Shaping a nanobody against a PsbP domain

The surface this nanobody covers has two parts: a short helical stretch carrying acidic side chains and a tyrosine, and a neighbouring strand where hydrophobic and charged residues mingle. It belongs to a PsbP C-terminal domain-containing protein from rosid plants. The structures and binding effects that follow may be plausible, but all are computed and none is measured.

Target sequence: MALAHDSAFKDRYLQLQSVRVRFIPTEKNDIREVGPMDEVVYDLVKHKFAAPNQVATIYDMKERVEDGRSYYTFEYGLRTPIYATTSFATVAVGNNRYYTLIVGANERRWRKVKKQLQVVADSLKILEI

Starting nanobody: QVQLQESGGGLVQPGGSLRLSCAASGRTDDLLASGWFRQAPGKGREFVASISKFESKTDYTDSVKGRFTISRDNAKNTMYLQMNNLKPEDTATYYCARAVFSRNGRIPERYDHWGQGTQVTVSS

Backbone model:
């Protein structure tokens, strides 16, 4: 969808070791209304985040509830023959927006930064406006 | 090509225990749900237990709650069913199965891959 795959963002997103936040309008009130976690995460990773030439693998997913709002956090890898990245992502719905946070790194740096990036992905909180 | 192989069945007295294993081979990273079903002679396949790949969310049919425990070891690509306090009505062929999603996980038709079965017989 638009959050993951315009050309400029796809190239930078796959190479960056940084926080990336996207949102789009929605009439839904909670991520659970989009669907159950395994289906939402599978669709995002396999059909939205992965480019046609990338092999995607889901390594973990978990749900948390904060202040009555559900968050889906997941770890996934994207791989081609010549490079690989691993990312954490968190998706949630609030304030009429579907939010996606992605933090990731090249596979060579992943073990060095994984714990820090996991803290960032676990810390997303949508504040009421 | 996904292959599932059950093991650990056998003959046991009432009140006894068995641990079933289901080893998987092939490409299984997209299979997010796992389950055990059982079939007595002349009956259809009955749901026993299921477990999701992530968060290890479990479900059990009422007749086995508190007696059976499903678990998984993702590193070994293996699922287990610990069966305690076995009763004669638990006698059946036990099958493991895998599906892409956990939705409607009690329904056999939701599972895409099946093992060949292992016999459990509970008799004096």

Residues are numbered sequentially along each chain, not by an antibody scheme. In the starting model, the binder's CDR1 and CDR3 loops meet the helix around target Asp38, Glu39 and Tyr42, while CDR2 lies along the strand from Ile58 to Glu63. Each round makes a mutation in the incumbent, the best design so far, and is judged against it.

The first round, F54R, is predicted to be very harmful. Binder Phe54, in CDR2, packs against target Ile58, Tyr59, Asp60 and Met61, whereas the arginine variant has no reliable docked position. A flexible, charged side chain is probably a poor substitute for a flat ring here, even with an aspartate nearby.

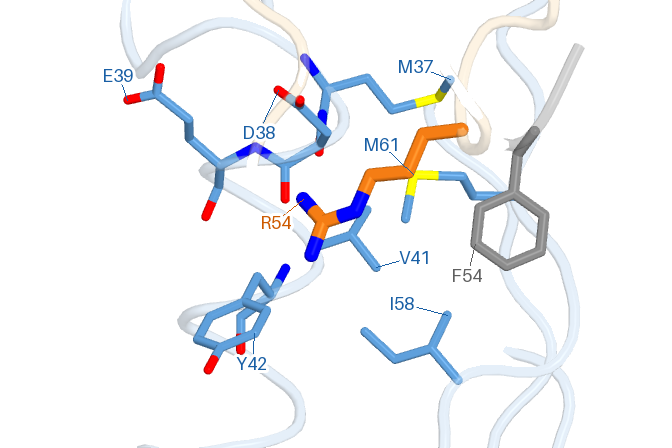
F54R laid onto the earlier design's pose near target Met37, Asp38, Tyr42, Ile58 and Met61, with the old side chain gray, the new one orange and target residues blue. Throughout, dashed lines are the polar contacts of just the one model drawn; the discussion ignores those that don't recur across predictions.

With G105A, predicted binding is stronger. Neither glycine nor alanine at this CDR3 position keeps in contact with the target, so contacts do not explain the gain. Alanine allows fewer backbone conformations and may steady the loop. The variant becomes the incumbent.

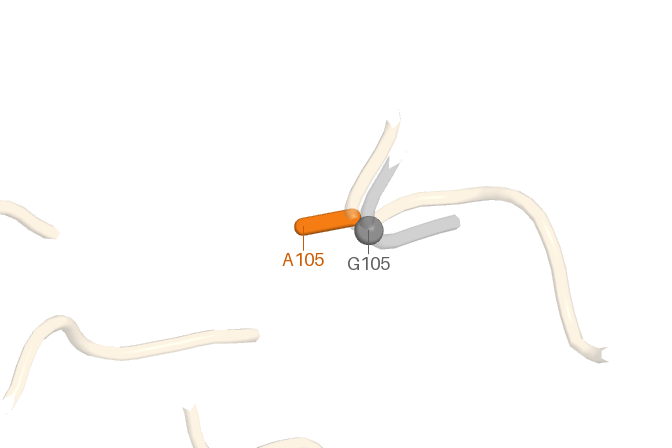
G105A, with no target residue close enough to draw.

S52K scores far below the incumbent. Binder Ser52, in CDR2, has no lasting target contact, and the lysine only grazes target Asp38. Binder Glu55 picks up packing on target Met37, but binder Arg103 loses it on target Pro36. Perhaps the long side chain crowds the loops without earning a salt bridge.

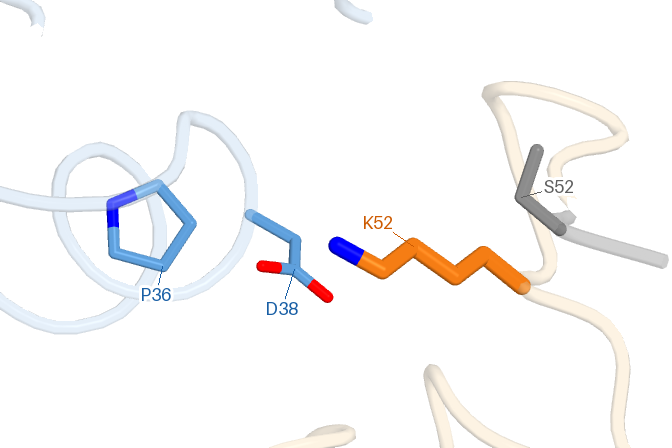
S52K with target Pro36 and Asp38.

F54G is expected to hurt badly. Glycine removes the ring that rests on the target strand from Ile58 to Met61, and the model can no longer place the binder with confidence. Lost packing and a looser backbone could both contribute.

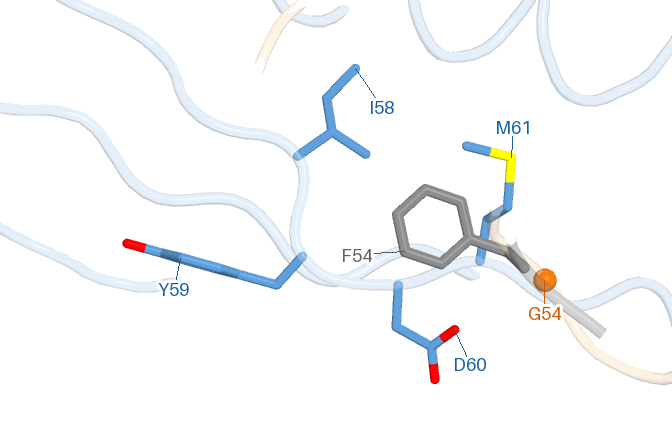
F54G with target Ile58, Tyr59, Asp60 and Met61.

For S56D, predicted binding is much weaker. This CDR2 position makes no consistent target contact as serine or aspartate, leaving the cause unclear. One possibility is that extra negative charge is unwelcome on a loop facing an acidic surface.

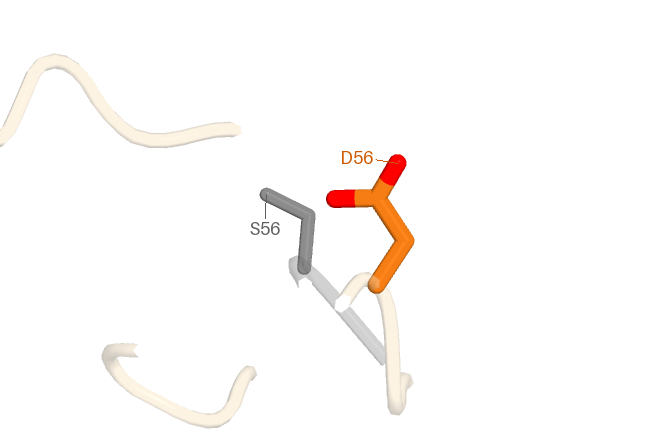
S56D, with no target residue within drawing range.

The mutation E55R is predicted to be highly harmful. Binder Glu55 packs on target Lys62 and hydrogen-bonds to the backbone of Glu63; with arginine, no dependable binding arrangement emerges. Reversing the charge likely costs that bond and puts a positive group beside the lysine.

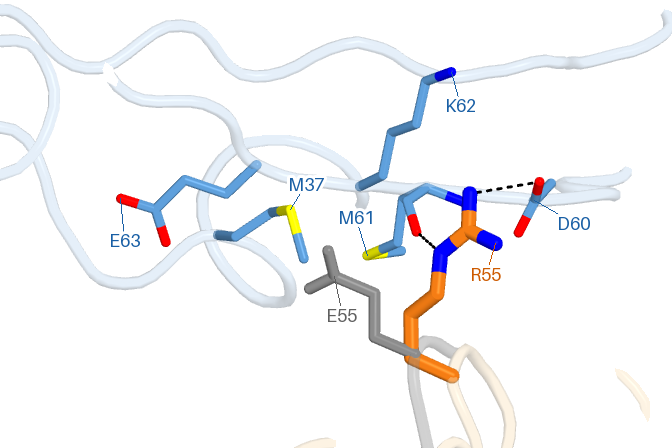
E55R with target Met37, Asp60, Met61, Lys62 and Glu63.

F54L scores well below the incumbent, by a wide margin. The phenylalanine's packing along target Ile58 to Met61 gives way to an uncertain placement of the whole binder. Since leucine is also hydrophobic, the strand seems to need the breadth or flatness of a ring as well.

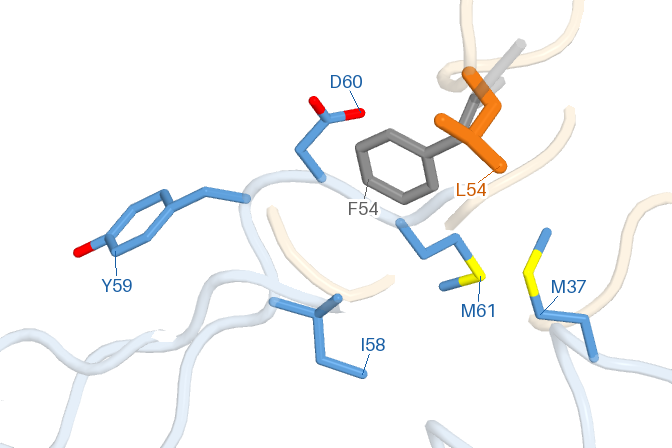
F54L with target Met37, Ile58, Tyr59, Asp60 and Met61.

L32F is expected to help. In CDR1, binder Leu32 only brushes target Asp38, Tyr42 and Met61, while phenylalanine packs against them all. The larger ring appears to fill the space between helix and strand. Although binder Val100 loses its packing on target Tyr42, L32F joins G105A in the incumbent.

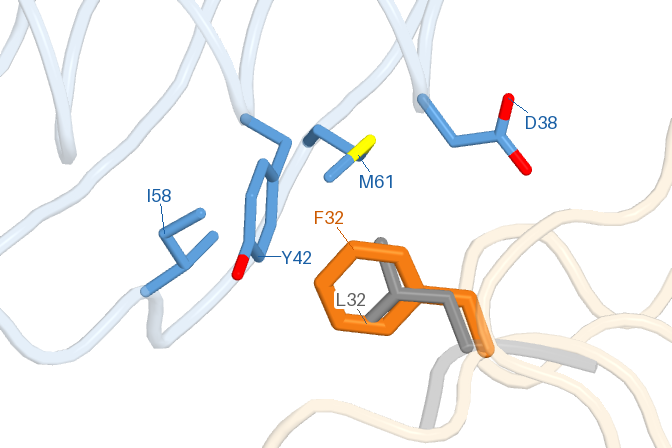
L32F with target Asp38, Tyr42, Ile58 and Met61.

Predicted binding is far weaker with F101R. Binder Phe101, in CDR3, lies against target Asp38, Glu39 and Tyr42. Arginine keeps the packing on Glu39 and Tyr42, but loses Asp38 and forms no salt bridge. Elsewhere, binder Phe32 replaces Phe54 on target Ile58, and binder Val100 returns to Tyr42. Acidic as this patch is, a ring apparently suits it better than an opposite charge.

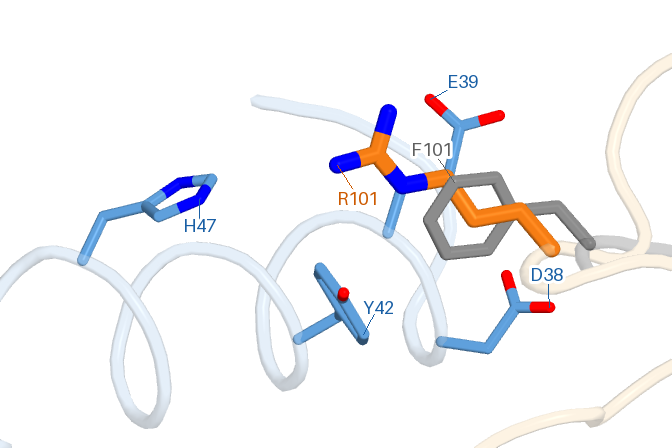
F101R with target Asp38, Glu39, Tyr42 and His47.

K57G is predicted to be harmful. The salt bridge from binder Lys57 to target Glu63 disappears, and binder Glu55 also loses its packing on target Lys62 and its bond to the Glu63 backbone. The lysine may therefore help hold this part of CDR2 against the strand.

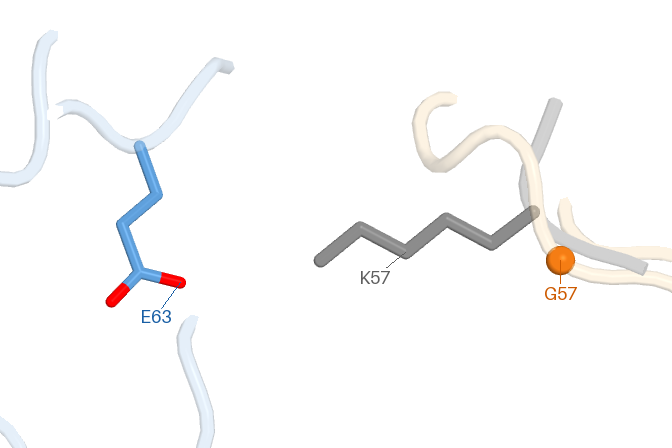
K57G with target Glu63.

V100K scores above the incumbent. Binder Val100, in CDR3, has no stable target contact at this stage, whereas lysine packs on target Tyr42 and hydrogen-bonds to it. Its long carbon chain can lie against a ring while its tip donates the bond, which plausibly accounts for the gain. The incumbent now carries G105A + L32F + V100K.

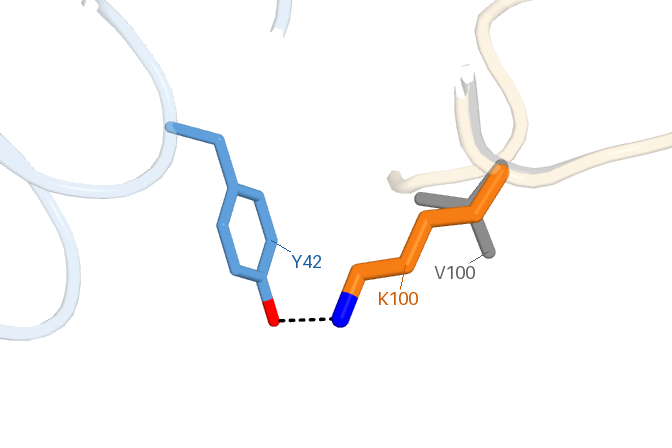
V100K with target Tyr42.

K100R is predicted to be harmless, scoring about level with the incumbent. Arginine reproduces both the packing and the hydrogen bond with target Tyr42, suggesting that either long, basic side chain can do the job. With no clear gain, lysine stays.

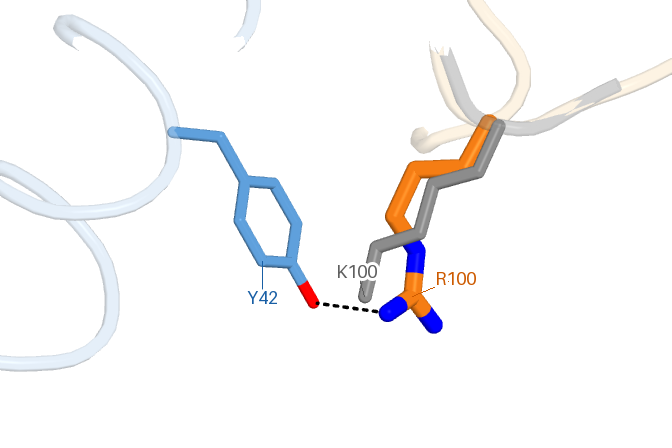
K100R with target Tyr42.

F101N is expected to hurt severely. Asparagine replaces the ring that covers target Asp38, Glu39 and Tyr42, and the predicted complex becomes unreliable. A small polar group probably offers too little surface, which agrees with the preference for a ring inferred from F101R.

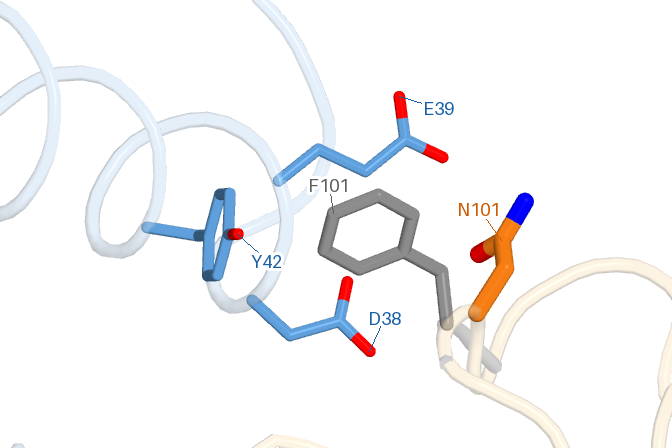
F101N laid onto the earlier design's pose, with target Asp38, Glu39 and Tyr42.

Under F32T, predicted binding is weaker. Threonine still packs on target Asp38 and even adds a hydrogen bond to it, but gives up the phenylalanine's contacts with Tyr42 and Met61. Filling the space seems to be worth more here than the new bond.

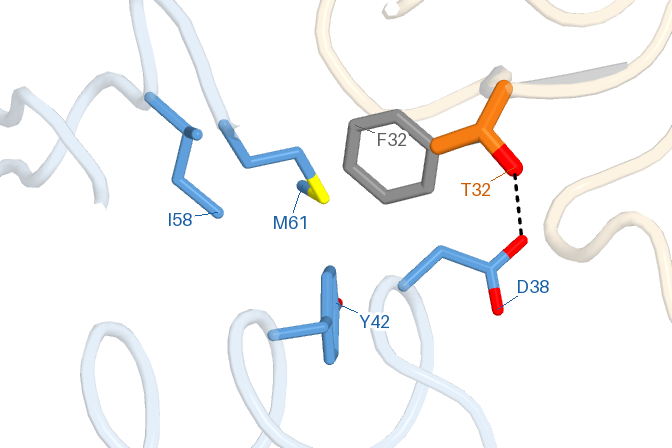
F32T with target Asp38, Tyr42, Ile58 and Met61.

F54W scores below the incumbent. Binder Phe54 now packs on target Tyr59, Asp60 and Met61, and tryptophan extends this to Ile58. However, binder Glu55 loses its packing on target Lys62, and the salt bridge from binder Lys57 to target Glu63 breaks. The bigger ring may preserve aromatic packing while displacing the rest of CDR2.

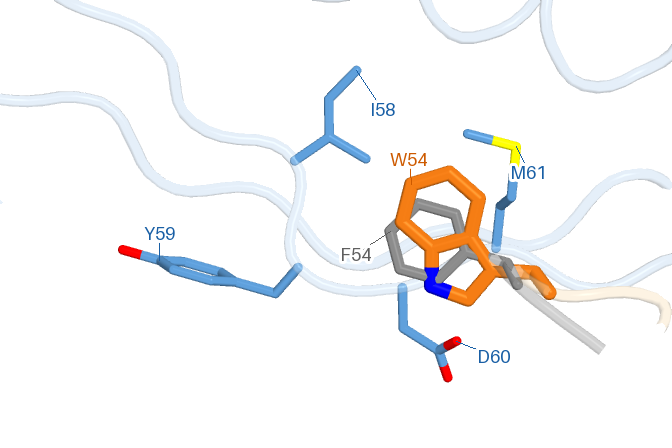
F54W with target Ile58, Tyr59, Asp60 and Met61.

The mutation K100W is predicted to be very harmful. Where lysine packs on and bonds to target Tyr42, tryptophan leaves the binder without a trustworthy position. Given that lysine and arginine both fit, the rigid bulk of the indole is a likely obstacle.

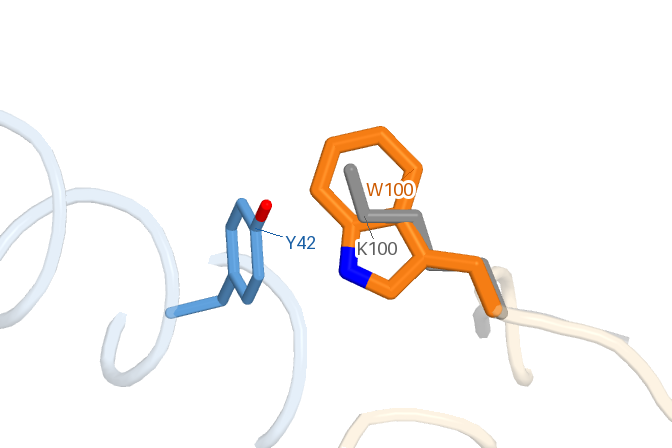
K100W laid onto the earlier design's pose, with target Tyr42.

F54L, now tried alongside Phe32 and Lys100 in the binder, makes predicted binding much weaker. This time the model does place the leucine, but it packs only on target Met61, losing Tyr59 and Asp60. The gains elsewhere do not appear to make up for the missing ring.

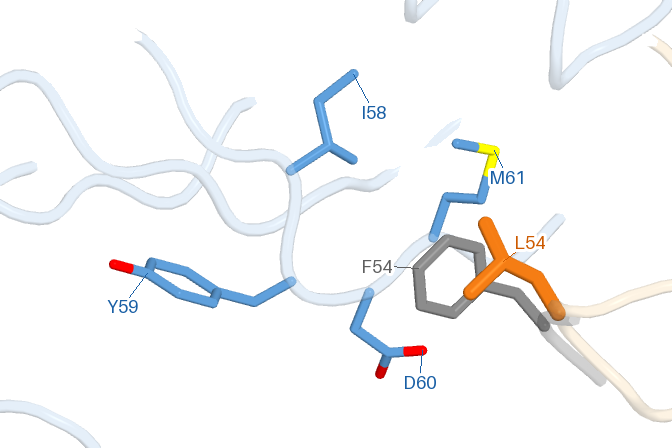
F54L with target Ile58, Tyr59, Asp60 and Met61.

The best design overall is L32F + V100K + G105A. It scores far above the starting nanobody, and its interface is predicted with confidence.

Final sequence: QVQLQESGGGLVQPGGSLRLSCAASGRTDDLFASGWFRQAPGKGREFVASISKFESKTDYTDSVKGRFTISRDNAKNTMYLQMNNLKPEDTATYYCARAKFSRNARIPERYDHWGQGTQVTVSS

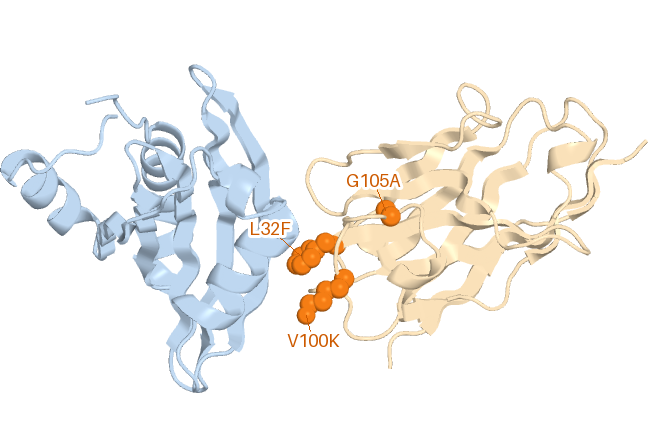
The whole final complex, with the target pale blue, the binder pale orange and the side chains that differ from the start as orange spheres.

Against this target, the predictions favor an interface built on three binder phenylalanines: Phe54 on the strand at target Tyr59 to Met61, Phe101 on the helix at Asp38, Glu39 and Tyr42, and Phe32 spanning helix and strand. Around them, they favor lysine or arginine at binder position 100 to engage target Tyr42, and binder Glu55 and Lys57 to hold target Lys62 and Glu63. Alanine is preferred to glycine at binder position 105, though it makes no steady contact.

The final model also keeps salt bridges from binder Asp30 to target Lys46 and from binder Arg103 to target Glu39, plus hydrogen bonds from binder Ser102 to target Asp38, but no round tests these residues. The predictions argue against trading the rings for smaller or charged side chains, against tryptophan at binder positions 54 and 100, and against lysine at 52, arginine at 55, aspartate at 56 or glycine at 57. Although the surface is acidic, added positive charge is favored only where the side chain also fits and finds a partner.